Side-chain swaps in an antibody Fv against ribonuclease P protein

The target is the ribonuclease P protein component from Gammaproteobacteria.

Target sequence: MTASNPSQALLRRTAGFPRLKRLTKAKDFGRVFANPTRSSDRYFTALSHPNTGNTARLGLTVSRRIARNAVDRNRLKRLVREVFRCQQDLPLLDFVVLANKAAPAAENRVLRDSLQRHFDILVARMD

Starting Fv, numbered sequentially along each chain: VH: QVQLQQPGAELVKPGASVKLSCKASGYTFKYYYMNWVKQRPGQGLEWIGNIFPSSGRIHYNEKFKNKATLTVDTSSSTAYMQLSSLTSDDSAVYYCANLSYRRNYWGQGTLVTVSA VL: DIVMTQAAPSVPVTPGESVSISCRSSKSLVDGIGNSSLYWFLQRPGQSPQLLIYRKSNRASGVPDRFSGSGSGTAFTLRISRVEAEDVGVYYCLQTWEALYTFGAGTKLELK

This is the structural model for those sequences.
Amino acid sequence: MTASNPSQALLRRTAGFPRLKRLTKAKDFGRVFANPTRSSDRYFTALSHPNTGNTARLGLTVSRRIARNAVDRNRLKRLVREVFRCQQDLPLLDFVVLANKAAPAAENRVLRDSLQRHFDILVARMD
Amino acid sequence: QVQLQQPGAELVKPGASVKLSCKASGYTFKYYYMNWVKQRPGQGLEWIGNIFPSSGRIHYNEKFKNKATLTVDTSSSTAYMQLSSLTSDDSAVYYCANLSYRRNYWGQGTLVTVSA
Amino acid sequence: DIVMTQAAPSVPVTPGESVSISCRSSKSLVDGIGNSSLYWFLQRPGQSPQLLIYRKSNRASGVPDRFSGSGSGTAFTLRISRVEAEDVGVYYCLQTWEALYTFGAGTKLELK
């Protein structure tokens, strides 16, 4: 969805991650896990749940069972944050992204495509 | 109510192209992938590809990458699939479908017959 | 590509009987929370396909509880208890685990 004002769309795309838009507390993760909208493929499992705040938020988890090296885990976390940051007009949802077994070995291009598909699916709405 | 409206039939000559339409109503068209599925007479379902109307992002089955071209017109909530260089192997029913588990809907299909 | 195999092209059944339809994937479809990206569809004669089961074991809205899905990893089963005449048709599995979706070849349920 494009914004009606191109300057506002560009501002949203370049605003980056200026404030913590992260889920960090167990209770926030718990709400998402209790009744999520879901999208999964071999690289990621993505979940969402409505929030009562003023912005979309992102929680992410890359377990040591999925990526043993901290470098690999940080790479995956960075890719998830980058794709999340570049989303436009996200609804007021809390998102949780879990890496799956195929993610560490995959190219960044493949991982970004996977994440983008998941965000596309998760922002879909019941009319 | 959700509907995916497709023309019932298309008769085309070998070597020609055809552009199949799928008009969506009853849901927010631009926020759901539109999928296309082929079924030859007496045969199973083959996934051709999908398109996300909001961005135009497309995924193709490699078998159909040089046969099918997916587009959308979001102002009319219509998805299109163009099939090129038609042969008898392209004679089939072609469905458009939303494959979301919350919004799983299929068109009635368009029967494409490639005949000299 | 993930290959989806439905080994039985048809299964004969007597009304009232229970039947199982199998689907096998060439790769594990299990995600990080234990769900599988595996769907079951029924196509009745002359109709478009309809969704029966999503994510391995969840019944779609309006689907009778005599339909159930199960499986693990690469092996999946659709069970139909007390088969009725309206259950006749072709059953397809679908994987959405990769961006390139693939259907199984289908299993036709036929009345004896």
């Amino acid at each position: 969805m494009t914004a009606s004002n191109p300057s506002q769309a560009l501002l949203r795309r370049t605003a980056g991650f200026p404030r913590l838009k992260r889920l960090t507390k167990a209770k926030d993760f718990g709400r998402v896990f209790a009744n999520p909208t879901r999208s999964s493929d071999r690289y990621f499992t993505a979940l969402s749940h409505p929030n009562t705040g003023n912005t979309a938020r992102l929680g992410l988890t890359v377990s040591r069972r999925i990526a043993r090296n901290a470098v690999d885990r940080n790479r995956l976390k960075r890719l998830v944050r980058e794709v999340f940051r570049c989303q436009q007009d996200l609804p007021l949802l809390d998102f949780v992204v879990l890496a799956n077994k195929a993610a560490p070995a995959a190219e960044n291009r493949v991982l970004r495509d996977s994440l983008q598909r998941h965000f596309d699916i998760l922002v879909a709405r019941m009319d | 109510q959700v509907q995916l409206q497709q023309p019932g039939a298309e008769l085309v000559k070998p070597g020609a192209s055809v552009k199949l339409s799928c008009k969506a109503s009853g849901y927010t068209f631009k926020y759901y992938y539109m999928n296309w599925v082929k079924q030859r007479p007496g045969q199973g379902l083959e996934w051709i590809g999908n398109i996300f109307p909001s961005s135009g992002r497309i995924h193709y089955n490699e078998k159909f990458k040089n046969k099918a071209t997916l587009t959308v017109d979001t102002s009319s909530s219509t998805a299109y699939m163009q099939l090129s260089s038609l042969t008898s192997d392209d004679s089939a029913v072609y469905y458009c479908a939303n494959l979301s588990y919350r919004r799983n809907y299929w068109g009635q299909g368009t029967l494409v017959t490639v005949s000299a | 590509d993930i290959v989806m195999t439905q080994a039985a092209p048809s299964v004969p059944v007597t009304p009232g009987e229970s039947v199982s339809i199998s689907c096998r994937s060439s790769k594990s479809l299990v995600d990080g929370i234990g769900n599988s990206s595996l769907y079951w569809f029924l196509q009745r004669p002359g109709q478009s396909p309809q969704l029966l089961i999503y994510r391995k074991s969840n019944r779609a809205s309006g689907v009778p509880d005599r339909f159930s899905g199960s499986g693990s990893g690469t092996a999946f089963t659709l069970r139909i208890s007390r088969v009725e005449a309206e259950d006749v048709g072709v059953y397809y599995c679908l994987q959405t685990w990769e961006a390139l979706y693939t259907f199984g070849a289908g299993t036709k349920l036929e009345l004896k």

Every structure and binding effect described here is a computer prediction, not a measurement.

1. Heavy-chain Tyr31 to Arg, in CDR-H1, is predicted to bind worse than the starting design. The tyrosine only grazes target Asp120 and Ala124, and with arginine the Fv has no reliable modelled placement. An acidic neighbour is apparently not enough to favor a positive charge here.

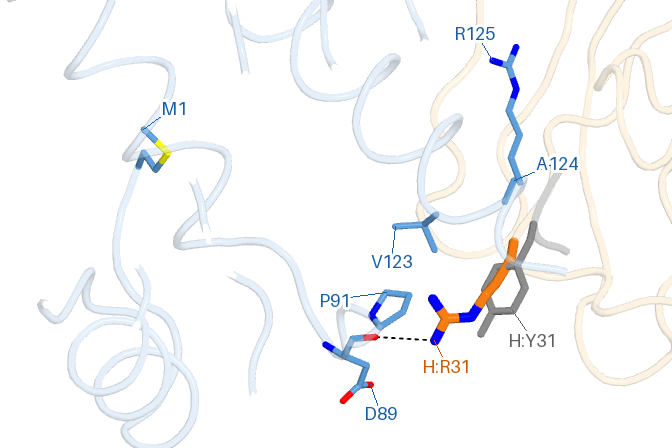
Heavy-chain Tyr31 to Arg near target Val123, Ala124 and Arg125, with the old side chain gray, the new one orange and target residues blue. Only one of the repeated predictions is pictured each time, with dashes for its possible hydrogen bonds; some don't hold up in repeat predictions, and the text doesn't count them.

2. Heavy-chain Ser55 to Arg, in CDR-H2, comes out behind in the prediction. Serine has no lasting contact with the target, and the candidate's binding position is uncertain, so contacts offer no explanation.

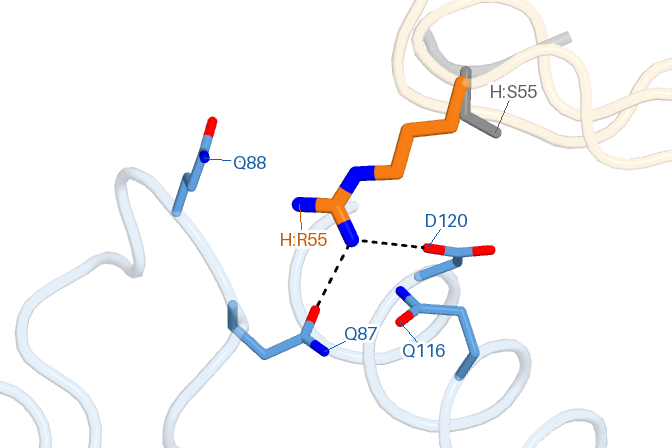
Heavy-chain Ser55 to Arg, with target Gln87, Gln88, Gln116 and Asp120.

3. Heavy-chain Tyr101 to Phe, in CDR-H3, is predicted to be damaging. Tyrosine brushes target Thr37 and Arg38. The swap removes only its hydroxyl, yet leaves no dependable model of the complex, which such slight contacts do not account for.

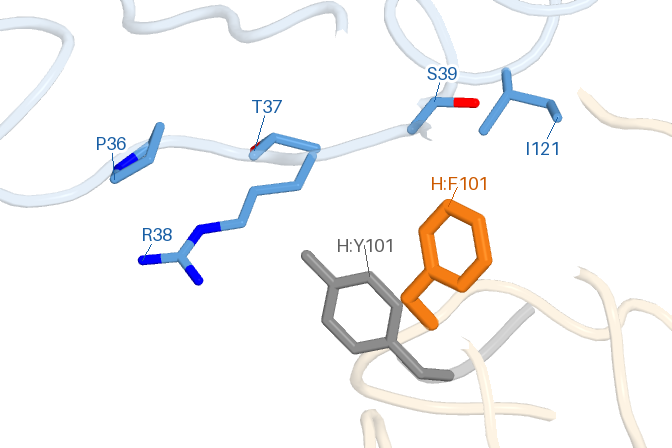
Heavy-chain Tyr101 to Phe, with target Pro36, Thr37 and Arg38.

4. Heavy-chain Tyr101 to Ser is also predicted to bind worse. Serine offers a hydroxyl on a much shorter side chain, and again the Fv finds no settled position. Neither a ring nor a hydroxyl alone replaces tyrosine in the starting design, which remains the working design.

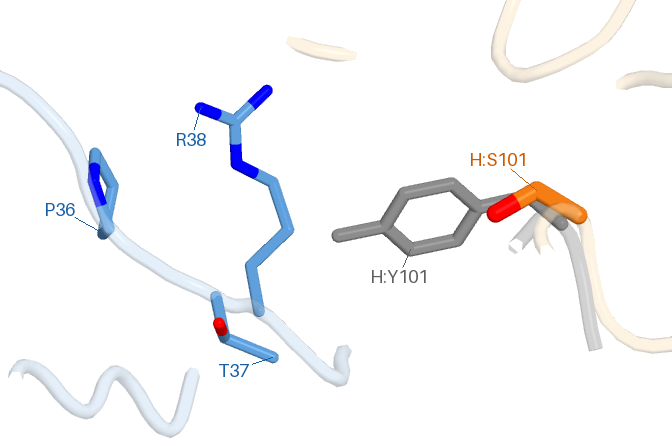
Heavy-chain Tyr101 to Ser, with target Pro36, Thr37 and Arg38.

5. Light-chain Ile33 to Leu, in CDR-L1, comes out far ahead in the prediction. Isoleucine lies against target Arg38 and Thr45, whereas leucine reaches Leu47 and Leu98 on the target's strands. Branching one carbon farther from the backbone probably lets it settle among these more hydrophobic partners. A hydrogen bond to target Thr45 also passes from the backbone of light-chain Gly32 to light-chain Asp31. This candidate becomes the working design.

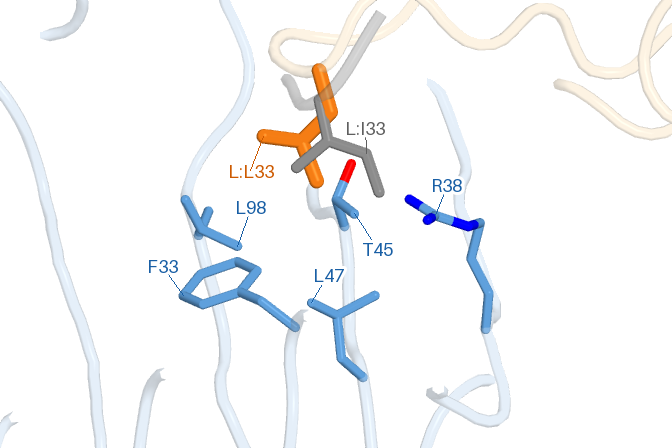
Light-chain Ile33 to Leu, with target Phe33, Arg38, Thr45, Leu47 and Leu98.

6. Heavy-chain Lys30 to Thr, in CDR-H1, is predicted to be very damaging. Lysine holds no steady contact with the target, yet the candidate cannot be docked with any certainty. The cause is unclear, and lysine stays.

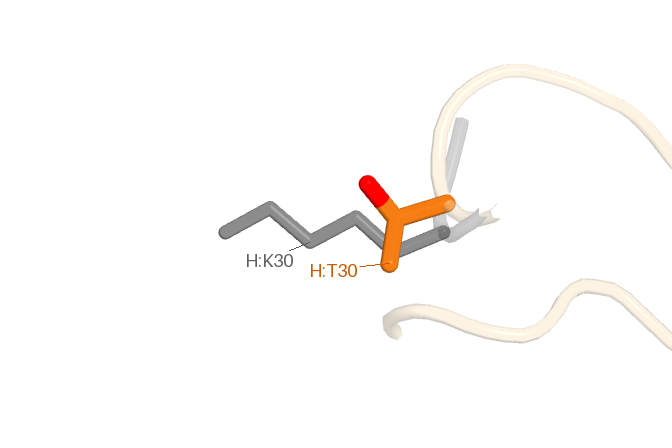
Heavy-chain Lys30 to Thr, overlaid on the earlier design's pose, with no target residue near enough to draw.

7. Light-chain Gly32 to Val, in CDR-L1, is predicted to bind much better. Glycine only skims target Asn100. Valine rests against target Ile66 and Leu98, and its backbone hydrogen-bonds to Asn100. Its compact, nonpolar side chain seems to extend the hydrophobic contact beside light-chain Leu33. Elsewhere, heavy-chain Tyr101 gains contact with target Thr37 and a hydrogen bond to the backbone of target Pro36. Val32 joins Leu33 in the working design.

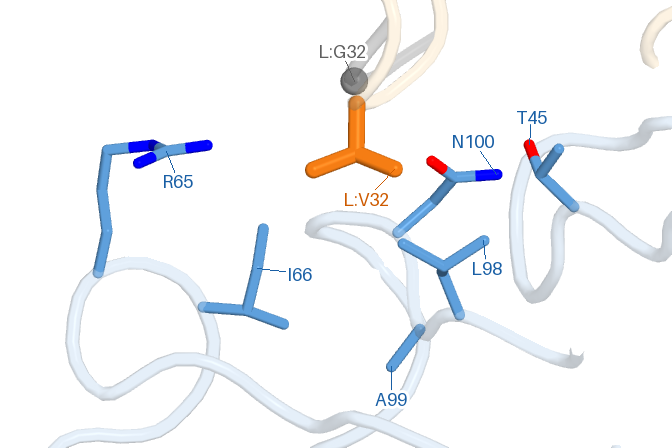
Light-chain Gly32 to Val, with target Ile66, Leu98 and Asn100.

8. Light-chain Ala99 to Asp, in CDR-L3, falls far behind in the prediction. Alanine sits against target Arg117, so a salt bridge might seem within reach, but no trustworthy complex emerges with aspartate. The spot may suit a small nonpolar group better than a carboxylate, which is costly to strip of water.

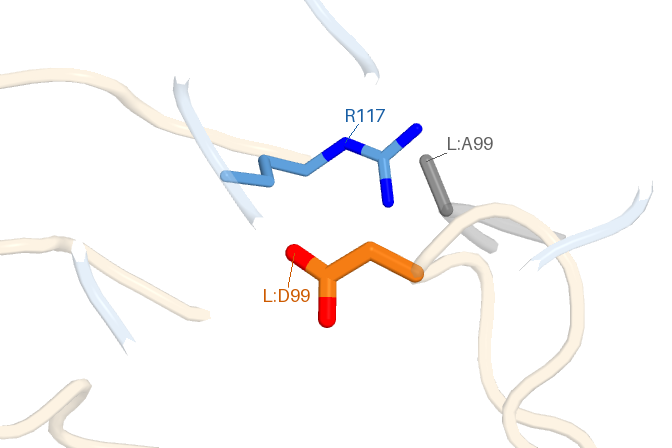
Light-chain Ala99 to Asp, overlaid on the earlier design's pose, with target Arg117.

9. Heavy-chain Tyr32 to Phe, in CDR-H1, is predicted to be tolerated. Both rings lie along target Ala124, Arg125 and Met126, but only tyrosine hydrogen-bonds to the backbone of the latter two. Those bonds appear to add little at this end of the target helix. With no clear gain, the working design keeps tyrosine.

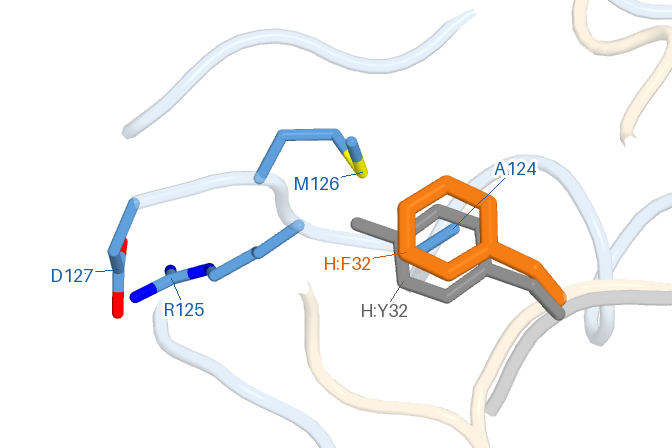
Heavy-chain Tyr32 to Phe, with target Ala124, Arg125, Met126 and Asp127.

10. Light-chain Val32 to His is predicted to bind much worse. Histidine keeps the contact with target Leu98 and the backbone hydrogen bond to target Asn100, but loses target Ile66. Light-chain Asn35 now meets target Arg38, while heavy-chain Tyr101 gives up its bond to target Pro36. With glycine and histidine both well behind valine, this site seems to need a modest aliphatic side chain.

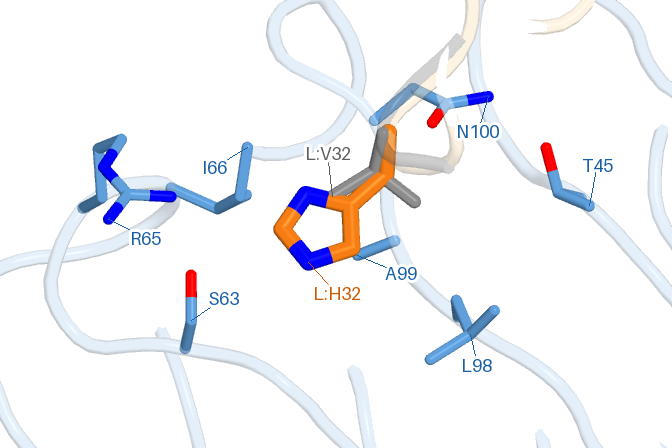
Light-chain Val32 to His, with target Ile66, Leu98 and Asn100.

11. Heavy-chain Tyr101 to Glu is predicted to be advantageous. Tyrosine's contacts with target Pro36 and Thr37 disappear, and glutamate forms no lasting replacement. Meanwhile, heavy-chain Tyr31 gains contact with target Ala124, Met126 and Asp127, and heavy-chain Tyr32 loses its bond to the backbone of target Arg125. The benefit may come from this resettling, or from a negative charge near a basic target. Phenylalanine and serine lack that charge, but were tried before the light-chain swaps, so the reason stays open. Glu101 is carried into the working design.

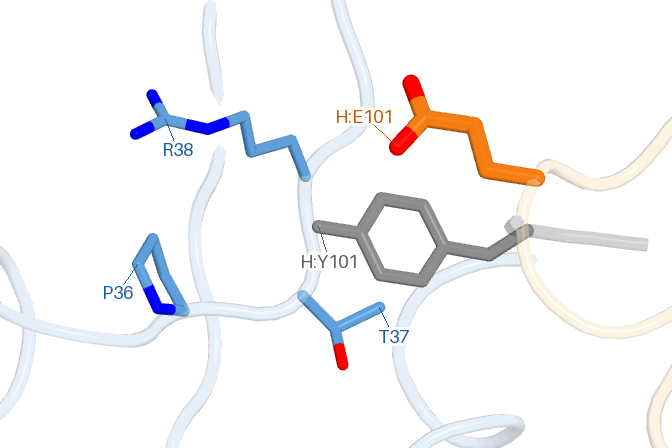
Heavy-chain Tyr101 to Glu, with target Pro36, Thr37 and Arg38.

12. Light-chain Asp31 to Glu, in CDR-L1, comes out about level in the prediction. Aspartate hydrogen-bonds to target Ser40 and Thr45, while the longer glutamate bonds only to Thr45 and leans against it. Light-chain Leu33 loses touch with that threonine, as does heavy-chain Tyr31 with target Ala124. Either acid appears to serve, and aspartate stays.

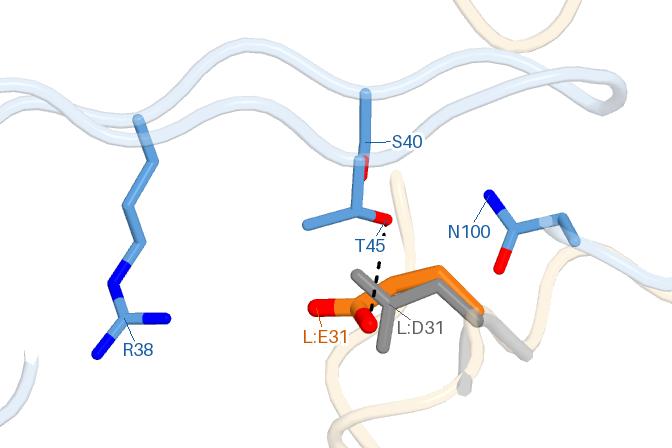
Light-chain Asp31 to Glu, with target Arg38, Ser40, Thr45 and Asn100.

13. Heavy-chain Tyr31 to Phe is predicted to bind about as well as the working design. Tyrosine by now spans target Val123, Ala124, Met126 and Asp127, whereas phenylalanine meets only Ala124. The wider contact seems dispensable, though the earlier arginine result suggests that an uncharged ring suits this position. Tyrosine is retained.

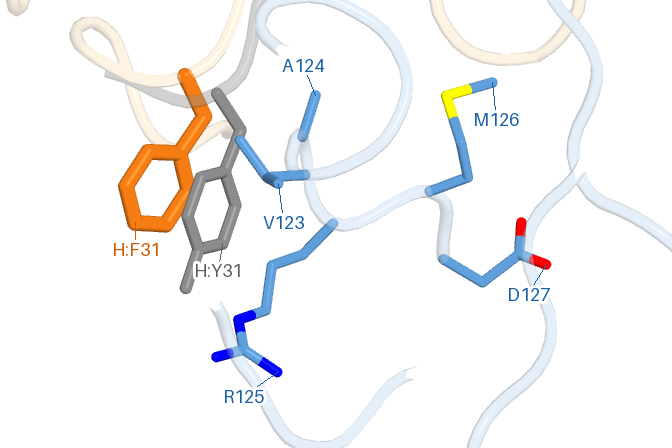
Heavy-chain Tyr31 to Phe, with target Val123, Ala124, Met126 and Asp127.

14. Light-chain Ser37 to Arg, in CDR-L1, is predicted to be strongly damaging. Serine makes glancing contact with target Ser40, and with arginine the model cannot place the Fv reliably. A long, positive side chain may crowd this strand or be repelled by nearby target Arg38.

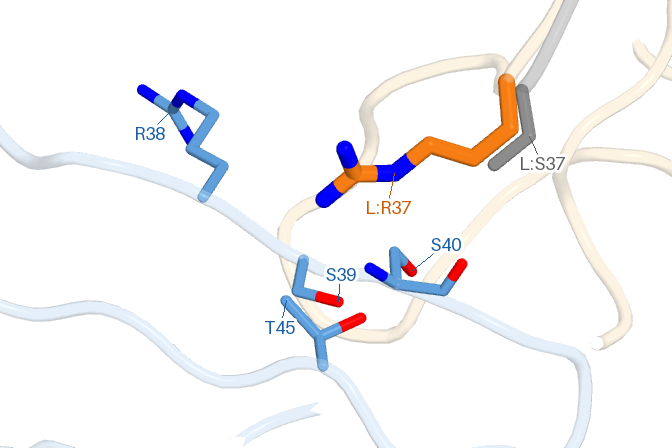
Light-chain Ser37 to Arg, overlaid on the earlier design's pose, with target Arg38, Ser39, Ser40 and Thr45.

15. Heavy-chain Tyr33 to His, in CDR-H1, comes out behind in the prediction. Tyrosine lies against target Asp120 and Ile121 and hydrogen-bonds to the aspartate. Histidine keeps Ile121 and meets target Arg117, but loses Asp120, probably because it is too short. Heavy-chain Tyr31 also loses target Met126 and Asp127, and heavy-chain Tyr32 loses target Ala124, suggesting that Tyr33 helps seat the whole loop.

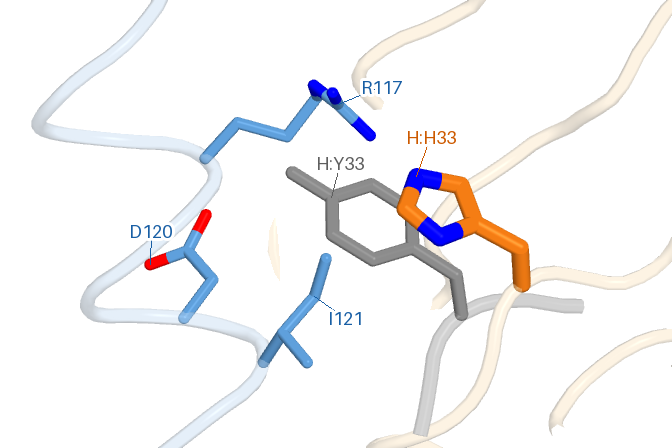
Heavy-chain Tyr33 to His, with target Arg117, Asp120 and Ile121.

16. Light-chain Trp97 to Asn, in CDR-L3, is predicted to be tolerated. Tryptophan covers target Ser40, Asp41, Arg42 and Asn100. Asparagine touches only Asp41 and Arg42, but preserves the backbone-to-backbone hydrogen bond with Arg42 and adds another to that residue's backbone. Light-chain Ser37 gains a bond to the backbone of target Ser40, while heavy-chain Tyr31 loses target Asp127. The new polar contacts may offset the missing ring. The working design keeps tryptophan.

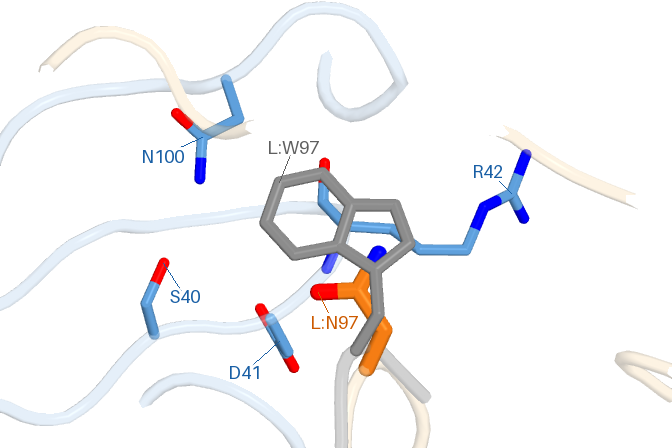
Light-chain Trp97 to Asn, with target Ser40, Asp41, Arg42 and Asn100.

The best design overall carries light-chain Ile33 to Leu, light-chain Gly32 to Val and heavy-chain Tyr101 to Glu. It has a confidently modelled interface and is predicted to bind far better than the starting Fv.

Final sequence: VH: QVQLQQPGAELVKPGASVKLSCKASGYTFKYYYMNWVKQRPGQGLEWIGNIFPSSGRIHYNEKFKNKATLTVDTSSSTAYMQLSSLTSDDSAVYYCANLSERRNYWGQGTLVTVSA VL: DIVMTQAAPSVPVTPGESVSISCRSSKSLVDVLGNSSLYWFLQRPGQSPQLLIYRKSNRASGVPDRFSGSGSGTAFTLRISRVEAEDVGVYYCLQTWEALYTFGAGTKLELK

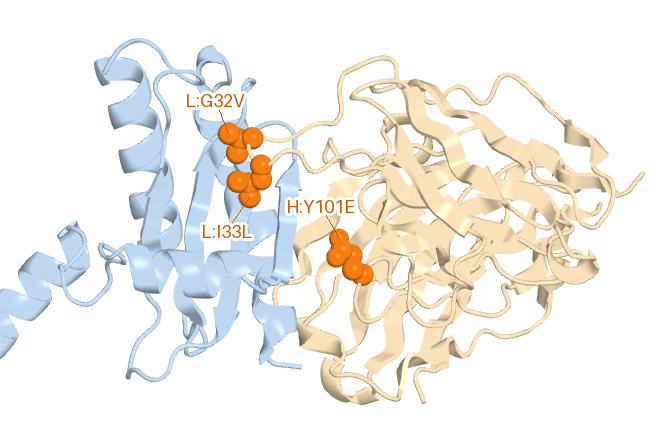
The final complex, with the target pale blue, the Fv pale orange and side chains that differ from the start as orange spheres.

Above all, the predictions favor well-fitted aliphatic side chains on the target's hydrophobic patch: light-chain Val32 against target Ile66 and Leu98, and light-chain Leu33 against target Phe33, Thr45, Leu47 and Leu98. Beside them, either acid at light-chain 31 can bond to target Thr45. Light-chain 97 pairs with the backbone of target Arg42, as tryptophan or asparagine.

Along the target helix, they favor tyrosine at heavy-chain 33, reaching target Asp120, and accept tyrosine or phenylalanine at heavy-chain 31 and 32. Glutamate is preferred at heavy-chain 101, despite making no steady contact. Salt bridges join heavy-chain Arg57 to target Asp120, heavy-chain Arg103 to target Asp127 and light-chain Glu98 to target Arg42, though no swap tests their worth.

The predictions disfavor arginine at heavy-chain 31 and 55 and light-chain 37, histidine at light-chain 32 and heavy-chain 33, aspartate at light-chain 99, threonine at heavy-chain 30 and, at least in the starting design, phenylalanine or serine at heavy-chain 101.